The target is a TIGR02594 family protein from Hyphomicrobiales.

Target sequence: MADPVWLREAERHLGTREWPGRRHNPSVVTFFAKAGFAGIRDDETPWCAAFVNAVLANIHLPTTGKLTARSFLNWGKPISSAERGAIAVFRRGLSTWQGHVGFVLEADATHIILLGGNQSNAVTKAGYPRSKLLGLRWPSAS

Starting nanobody, numbered sequentially along the chain: QVQLVESGGGLVQAEGSLRLSCLVSGDYFVNAIMGWYRQAPGKQREFVARIISPSSTKYADSVRGRFTISKDNSKKTLYLQMGSLQPEDTAVYYCRLDAVRDYWGQGTQVTVSS

Predicted structure:
Amino acid sequence: MADPVWLREAERHLGTREWPGRRHNPSVVTFFAKAGFAGIRDDETPWCAAFVNAVLANIHLPTTGKLTARSFLNWGKPISSAERGAIAVFRRGLSTWQGHVGFVLEADATHIILLGGNQSNAVTKAGYPRSKLLGLRWPSAS
Amino acid sequence: QVQLVESGGGLVQAEGSLRLSCLVSGDYFVNAIMGWYRQAPGKQREFVARIISPSSTKYADSVRGRFTISKDNSKKTLYLQMGSLQPEDTAVYYCRLDAVRDYWGQGTQVTVSS
Repeated sequence: MADPVWLREAERHLGTREWPGRRHNPSVVTFFAKAGFAGIRDDETPWCAAFVNAVLANIHLPTTGKLTARSFLNWGKPISSAERGAIAVFRRGLSTWQGHVGFVLEADATHIILLGGNQSNAVTKAGYPRSKLLGLRWPSAS
Repeated sequence: QVQLVESGGGLVQAEGSLRLSCLVSGDYFVNAIMGWYRQAPGKQREFVARIISPSSTKYADSVRGRFTISKDNSKKTLYLQMGSLQPEDTAVYYCRLDAVRDYWGQGTQVTVSS
């Protein structure tokens, strides 16, 4: 079956990265603007949620309106299986509020591979342990 | 830009051992999905092993128990420890890194004599 349109939109941004030094990549800054936060003009503010929201906004799906990864725990509908195209939220550090969010590409018994922003300072594919998974979400208005 | 350089291939007798190395230059190594593939003459490239982290590895059935994949983040190097080698393991071995796109090395020849 064909990939969901939001996953195809996300894939268009693979390779977008923070610029070294004091310059800021306009593409990363644009993710904040499309997520509703045009006042953020640097590419060093954490941006995984901004990226996911920008992708959703670009294809006219609802966003969370927030920059926190855990805001996606209330987005769409919950699902139990790590389906390709799902939005997955992961715990980060010891904080009860910090997280990471991205789009599921594939999964095995121990890890989920995400297409996500702010992974190695870029939009990349990276694996995350299921032991830190907080939730899996799918659009409810398709 | 990402470049992958394999080394450690060569001629070895059956039941012997080899360790392949893949040095990565450029970005993405630490969190990238990496693996080894091989291609014998006249055959399609086939999966050998994949690693995400020390707790997340996968192996082709034909090499399980004989080969061990690992990586050293500080040296930006992926390894394949090959033991109990057999003539059917003869192939060109390729390193793969999957991050922003698929990156492949040029390959290193492994030849196992009987």

All structures and binding effects described here are computed predictions, and none is an experimental measurement.

## Trial 1: Positions 99, 100 and 102

Changing the binder's alanine 99 to valine, valine 100 to serine and aspartate 102 to asparagine, all in CDR3, is predicted to boost binding. Position 99 keeps its main-chain hydrogen bond with target Lys125. Val100 rests against target Leu14 and Gly15, whereas serine reaches only Leu14, and position 102 has no lasting contact in either form.

CDR1 also rearranges. Binder Phe29 settles against target Ser120 and Thr124 as binder Tyr28 leaves Thr124. Binder Asn31 trades its hydrogen bond to Ser120 for a main-chain bond with target Gly127, and binder Ile33 loses target Ala126. The gain may be indirect, and no single substitution can be credited. All three carry forward as the running best.

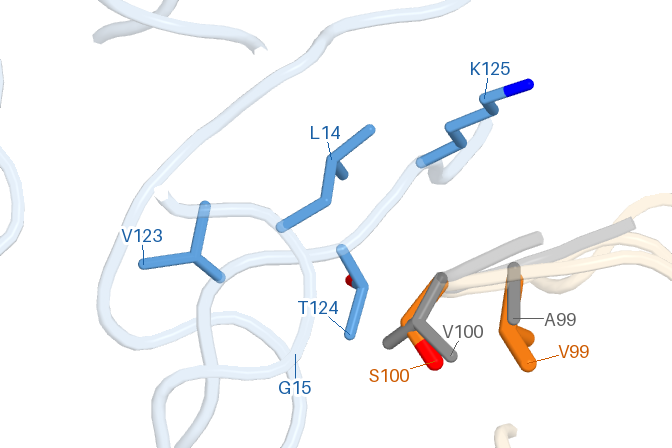
Valine 100 to serine and alanine 99 to valine near target Leu14, Gly15 and Lys125, with old side chains gray, new ones orange and target residues blue. Throughout, dashed lines are the polar contacts of just the one model drawn; the text counts only contacts that most of the models share.

## Trial 2: Positions 27 and 53

With aspartate 27 to threonine in CDR1 and serine 53 to tyrosine in CDR2, predicted affinity falls sharply. In the running best, Asp27 only grazes target Arg17, while Ser53 hydrogen-bonds to target His111. The variant cannot be placed reliably on the target, so its contacts are unknown. Tyrosine may be too bulky beside His111, but losing the negative charge near Arg17 could also matter.

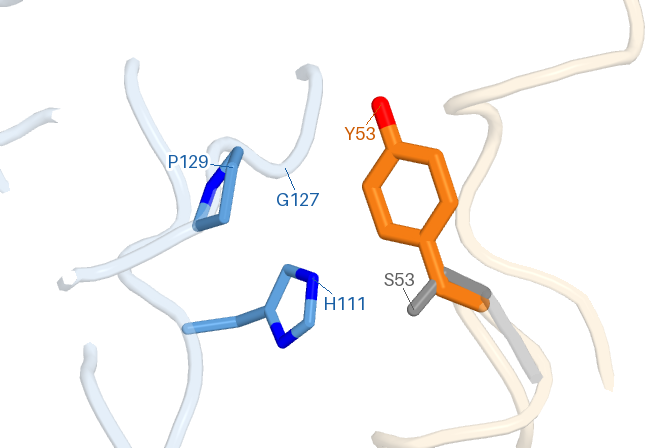
Serine 53 to tyrosine, with target His111, Gly127 and Pro129.

## Trial 3: Positions 52, 55 and 56

The CDR2 combination of isoleucine 52 to threonine, serine 55 to phenylalanine and serine 56 to threonine comes out far behind in the prediction. Beforehand, binder Ile52 lies against target His111, Ile113 and Gly127. The binder's Ser55 backbone bonds to target Thr110, and its Ser56 bonds to target Asp108 while touching His111.

No dependable binding arrangement emerges for the variant. Shrinking a hydrophobic contact while enlarging neighboring serines plausibly spoils the loop's fit, though the effects cannot be separated.

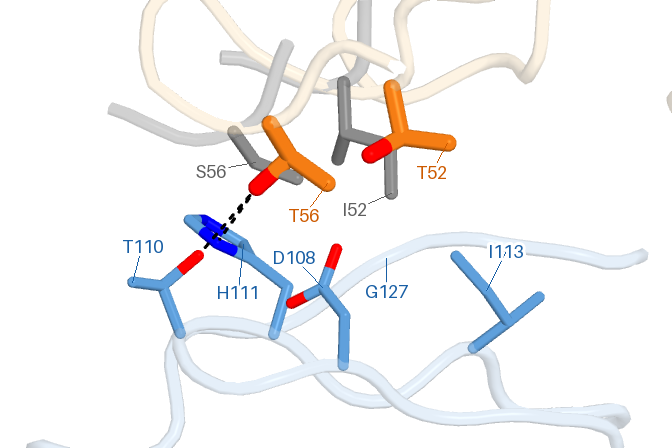
Serine 56 to threonine and isoleucine 52 to threonine, with target Asp108, His111 and Ile113.

## Trial 4: Positions 29 and 99

Substituting phenylalanine 29 to tyrosine in CDR1 and returning valine 99 to alanine is strongly favored by the calculation. Tyr29 keeps the ring contacts with target Ser120 and Thr124 and extends them to Ala126. It also hydrogen-bonds to Thr124 and the backbone of target Lys125, which suggests that the added hydroxyl anchors the ring along this strand.

Binder Ala99 gives up the main-chain bond with Lys125 and only brushes the target. Elsewhere in the binder, Asn31 gains a bond to the target's Gly127 backbone, Ile33 regains target Ala126, and the Ser100 backbone bonds to target Thr124. Tyrosine is the likelier contributor, although this trial does not isolate it. Both substitutions enter the running best.

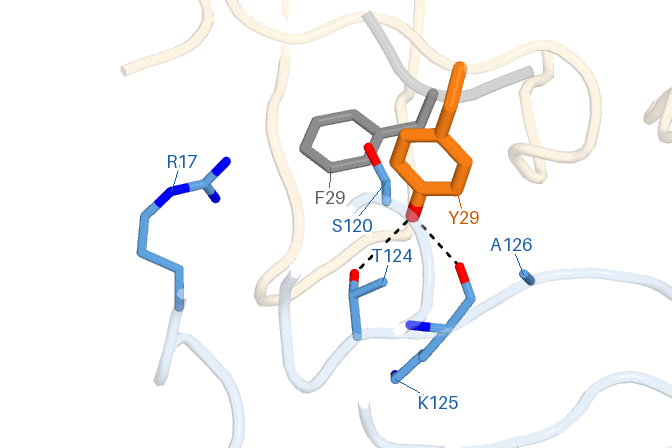
Phenylalanine 29 to tyrosine, with target Ser120, Thr124, Lys125 and Ala126.

## Trial 5: Position 29

Tyrosine 29 to arginine is predicted to diminish binding greatly. Arginine touches and hydrogen-bonds to target Ser120, but abandons the tyrosine's contacts with target Thr124, Lys125 and Ala126. The binder shifts, losing its Arg50 salt bridge to target Asp108 and its Ser100 backbone bond to Thr124. A flexible, charged side chain apparently cannot replace a flat ring that holds a hydroxyl against the strand.

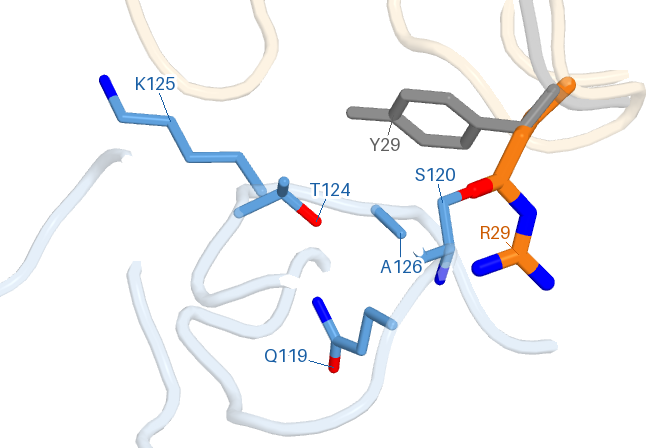
Tyrosine 29 to arginine beside target Ser120, Thr124, Lys125 and Ala126.

## Trial 6: Position 58

Lysine 58 to threonine leaves predicted affinity about the same and is not carried forward. This CDR2 lysine only skims target Glu106, and threonine makes no persistent contact, as suits a peripheral position. The salt bridge from binder Arg50 to target Asp108 also disappears, suggesting that this particular loss need not be costly.

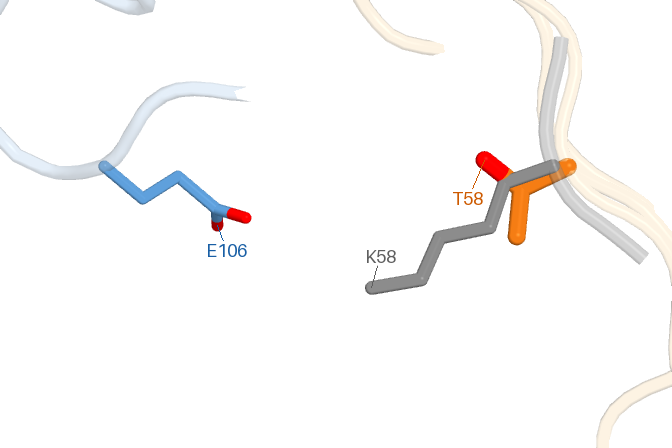
Lysine 58 to threonine near target Glu106.

## Trial 7: Positions 53, 58 and 100

Together, serine 53 to lysine, lysine 58 to serine and serine 100 to lysine are heavily disfavored by the calculation. In the running best, Ser53 bonds to target His111, Lys58 lies loosely by target Glu106, and the Ser100 backbone bonds to target Thr124. The variant has no trustworthy modelled placement.

Since position 58 tolerates threonine, the new lysines are the likelier cause. Each puts a long, positive side chain where a small one sits, and position 100 is close to the target's own Lys125.

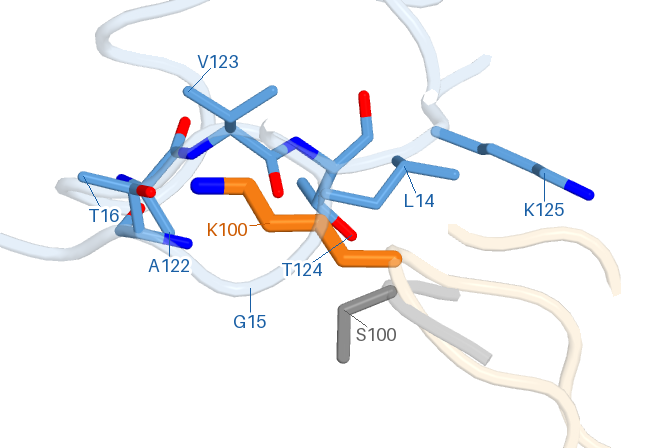
Serine 100 to lysine, with the variant laid onto the earlier design's pose near target Leu14, Thr124 and Lys125.

## Trial 8: Position 100

For serine 100 to glycine, the predicted effect is negative. The backbone bond from this position to target Thr124 goes, leaving only faint contact with target Leu14 and Lys125. Binder Ala99 picks up backbone bonds to Thr124 and Lys125, binder Asn31 leans on target Gly127, and binder Arg50 loses target Asp108.

With contacts both gained and lost, the explanation is uncertain. Glycine's extra flexibility may make CDR3 harder to hold in place.

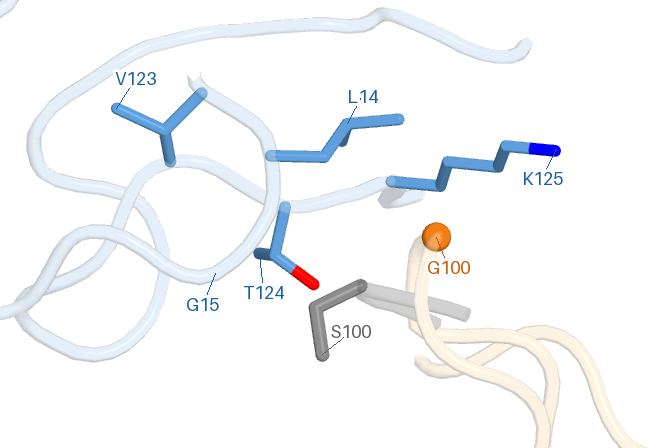
Serine 100 to glycine, with target Leu14, Thr124 and Lys125.

## Trial 9: Positions 55, 56 and 58

Predicted affinity falls steeply with serine 55 to asparagine, serine 56 to asparagine and lysine 58 to arginine. Position 55 loses its backbone bond to target Thr110, and Arg58 finds no steady partner. Asn56 preserves the serine's contacts with target Asp108 and His111 and adds hydrogen bonds to Thr110 and His111.

Over in CDR1, however, binder Tyr29 loses its bonds to target Thr124 and the Lys125 backbone. Larger CDR2 side chains may therefore gain local bonds at the expense of more valuable ones elsewhere.

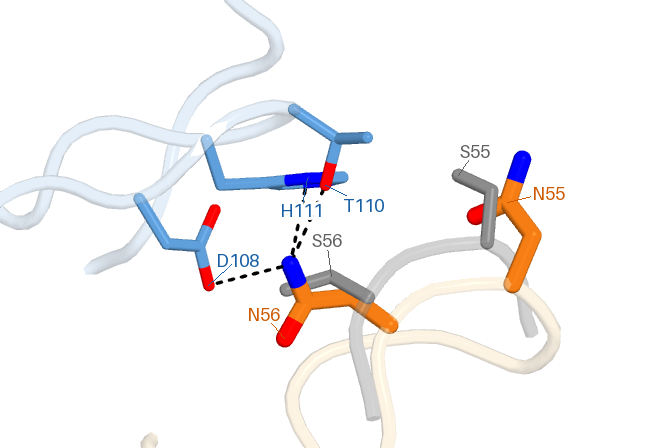
Serine 56 to asparagine and serine 55 to asparagine, with target Asp108, Thr110 and His111.

## Trial 10: Position 50

Arginine 50 to serine puts the design far behind in the prediction. This CDR2 arginine forms salt bridges with target Glu106 and Asp108, and serine has neither the reach nor the charge to replace them.

Binder Tyr29 also loses its hydrogen bonds to target Thr124 and Lys125 and its contact with Ala126, bonding to target Arg17 instead. New backbone bonds from binder Val30 to target Ser120 and from binder Ala99 to Lys125 do not compensate. The arginine seems both to complement the acidic patch and to keep the other loops aligned.

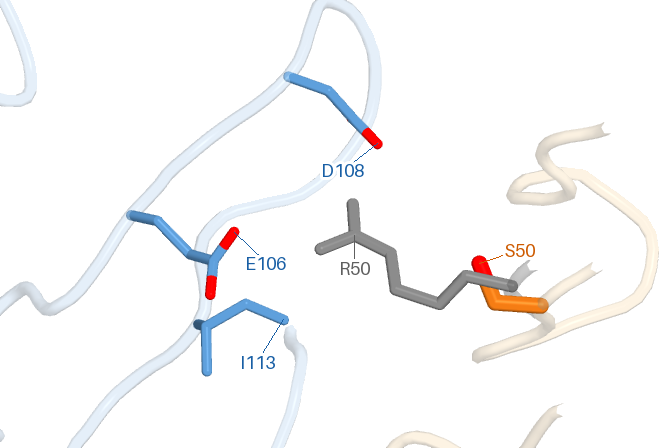
Arginine 50 to serine, with target Glu106, Asp108 and Ile113.

## Trial 11: Position 34

With methionine 34 to leucine, predicted affinity rises, and the substitution joins the running best. Neither side chain at this CDR1 position makes sustained contact with the target, so the contacts do not explain the gain. This position usually points into a nanobody's core, where leucine might support the loop differently, but that is conjecture.

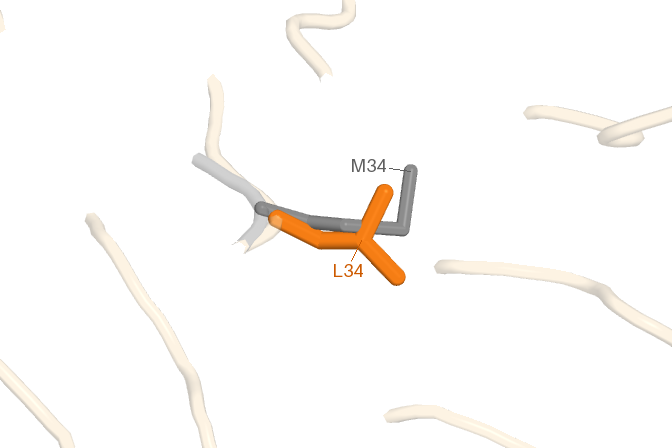
Methionine 34 to leucine, with no target residue close enough to draw.

## Trial 12: Positions 50 and 98

Pairing arginine 50 to histidine with aspartate 98 to tyrosine is predicted to diminish binding severely. In the running best, Arg50 pairs with target Glu106 and Asp108, while Asp98 in CDR3 lies against target Lys125 and forms a salt bridge with it.

The prediction yields no reliable complex for the variant. Histidine is shorter than arginine and mostly neutral, and tyrosine is bulky and uncharged, so lost charge complementarity is a reasonable inference.

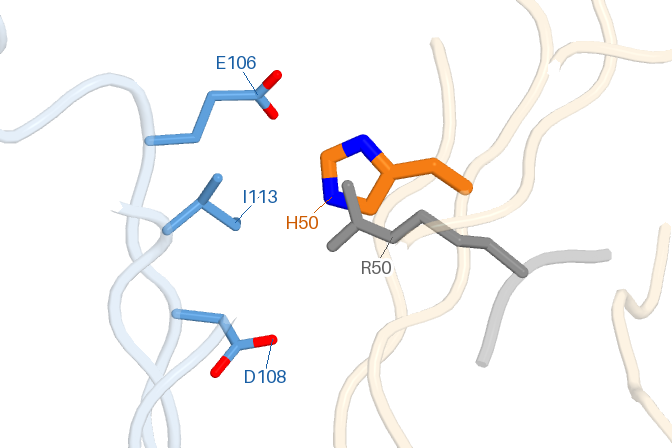
Arginine 50 to histidine near target Glu106, Asp108 and Ile113.

## Trial 13: Positions 29 and 100

The predicted effect of tyrosine 29 to aspartate plus serine 100 to glycine is strongly negative. Asp29 touches and bonds to target Ser120 but no longer reaches target Thr124, Lys125 or Ala126, and Gly100 loses the backbone bond to Thr124.

Binder Ala99 regains its main-chain bond with Lys125, while binder Asn31 loses a bond to target Gly127 and binder Arg50 parts from target Asp108. Glycine alone is already disfavored, and removing the aromatic ring probably deepens the loss.

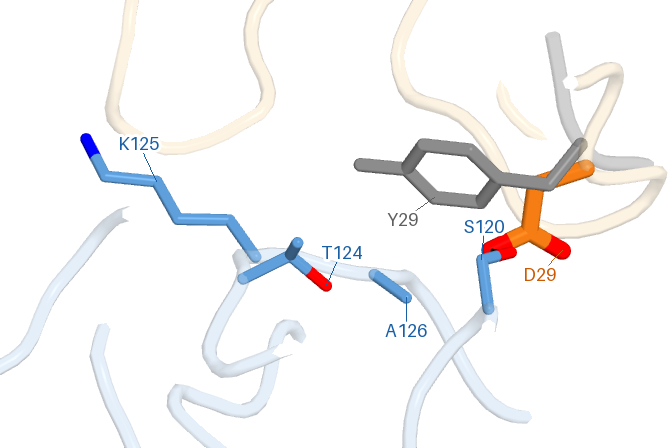
Tyrosine 29 to aspartate, with target Ser120, Thr124, Lys125 and Ala126.

## Trial 14: Positions 29, 33 and 100

Combining tyrosine 29 to phenylalanine, isoleucine 33 to leucine and serine 100 to valine is strongly disfavored by the calculation. Phe29 has no stable hold on the target, and binder Tyr28 moves onto target Thr124. Where Ile33 spans target Ile113, Lys125 and Ala126, leucine meets only Ile113, suggesting that branching matters as well as hydrophobicity.

Val100 rests against target Gly15 and Thr124 without the serine's backbone bond. Binder Ala99 regains its bond with Lys125, but binder Asn31 loses one to target Gly127. Any of the substitutions could contribute.

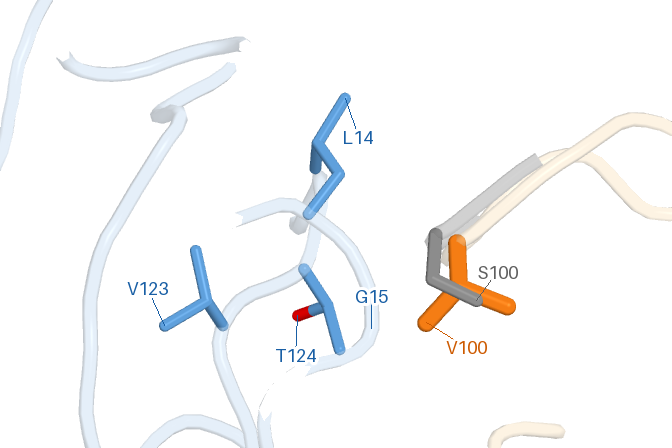
Serine 100 to valine, with target Leu14, Gly15, Val123 and Thr124.

## Trial 15: Positions 29 and 98

Tyrosine 29 to phenylalanine with aspartate 98 to methionine comes out behind in the prediction. Phe29 again disengages, consistent with the hydroxyl securing the ring. Met98 lies against target Ile113 and Lys125, exchanging the aspartate's salt bridge for nonpolar contact.

Binder Tyr28 and Ser55 gain contact with target Ser120 and Thr110, respectively, but salt bridges break between binder Asp27 and target Arg17 and between binder Arg50 and target Asp108. Whether methionine itself helps or hurts is unresolved.

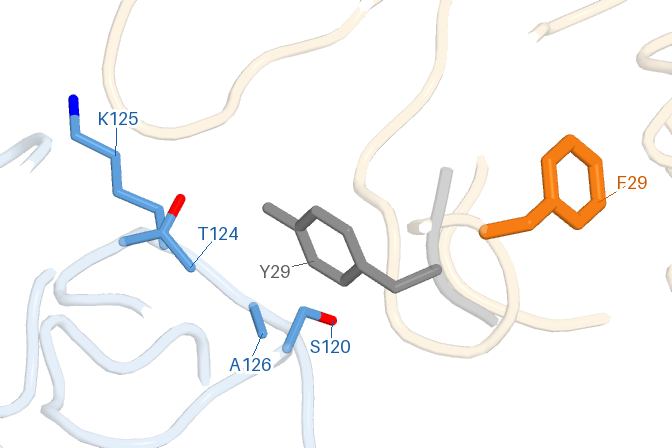
Tyrosine 29 to phenylalanine beside target Ser120, Thr124, Lys125 and Ala126.

## Trial 16: Position 53

Serine 53 to aspartate comes out about level in the prediction, and the running best keeps serine. Both side chains hydrogen-bond to target His111. A compact polar residue appears sufficient here, which fits the setbacks with tyrosine and lysine, although those came alongside other substitutions.

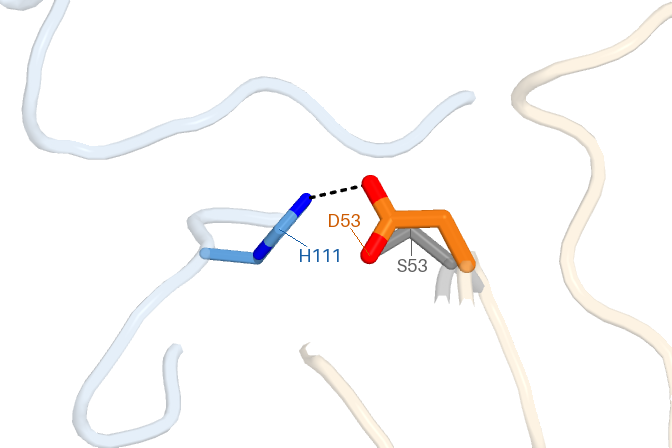
Serine 53 to aspartate beside target His111.

## Trial 17: Positions 33 and 55

With isoleucine 33 to histidine and serine 55 to aspartate, predicted affinity falls a long way. His33 retains target Ile113 but loses target Lys125 and Ala126, just as leucine does. Asp55 keeps the backbone bond to target Thr110, while binder Arg50 loses its salt bridge with target Glu106.

A flat, polar ring may fit poorly in the space isoleucine fills. The added negative charge in a loop near target Asp108 could also contribute.

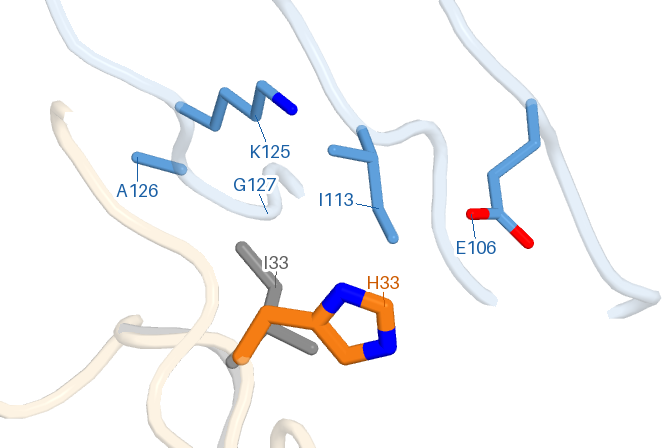
Isoleucine 33 to histidine, with target Glu106, Ile113, Lys125 and Ala126.

## The overall best and what the target wants

The best design is the one from trial 11: QVQLVESGGGLVQAEGSLRLSCLVSGDYYVNAILGWYRQAPGKQREFVARIISPSSTKYADSVRGRFTISKDNSKKTLYLQMGSLQPEDTAVYYCRLDASRNYWGQGTQVTVSS

It carries phenylalanine 29 to tyrosine, methionine 34 to leucine, valine 100 to serine and aspartate 102 to asparagine. It comes out far ahead of the starting nanobody in the prediction, with a confidently modelled interface.

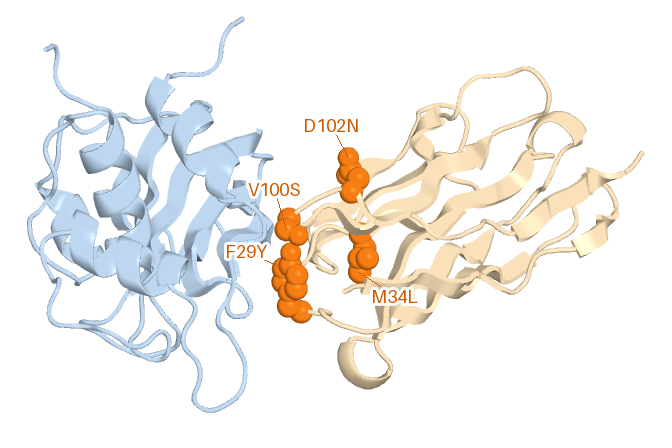
The whole final complex, with the target pale blue, the binder pale orange and side chains that differ from the start as orange spheres.

The predictions favor a binder that fits closely along the target strand from Thr124 to Gly127. On the binder, that means tyrosine at 29 to supply both a ring and a hydroxyl, asparagine at 31 to bond with the target backbone, and branched hydrophobic isoleucines at 33 and 52 around target Ile113. They also favor complementary charges, most clearly binder Arg50 facing target Glu106 and Asp108. Binder Asp98 and Asp27 pair with target Lys125 and Arg17, respectively, though neither is tested alone.

Small polar side chains are favored at binder positions 53, 55 and 56, near target Asp108, Thr110 and His111, as are serine at 100 and leucine at 34. Position 53 accepts aspartate, and 58 accepts threonine. The calculations argue most directly against replacing Tyr29, shortening Arg50 or placing glycine at 100. Combined substitutions also suggest avoiding a differently shaped side chain at 33 and bulky replacements for the CDR2 serines.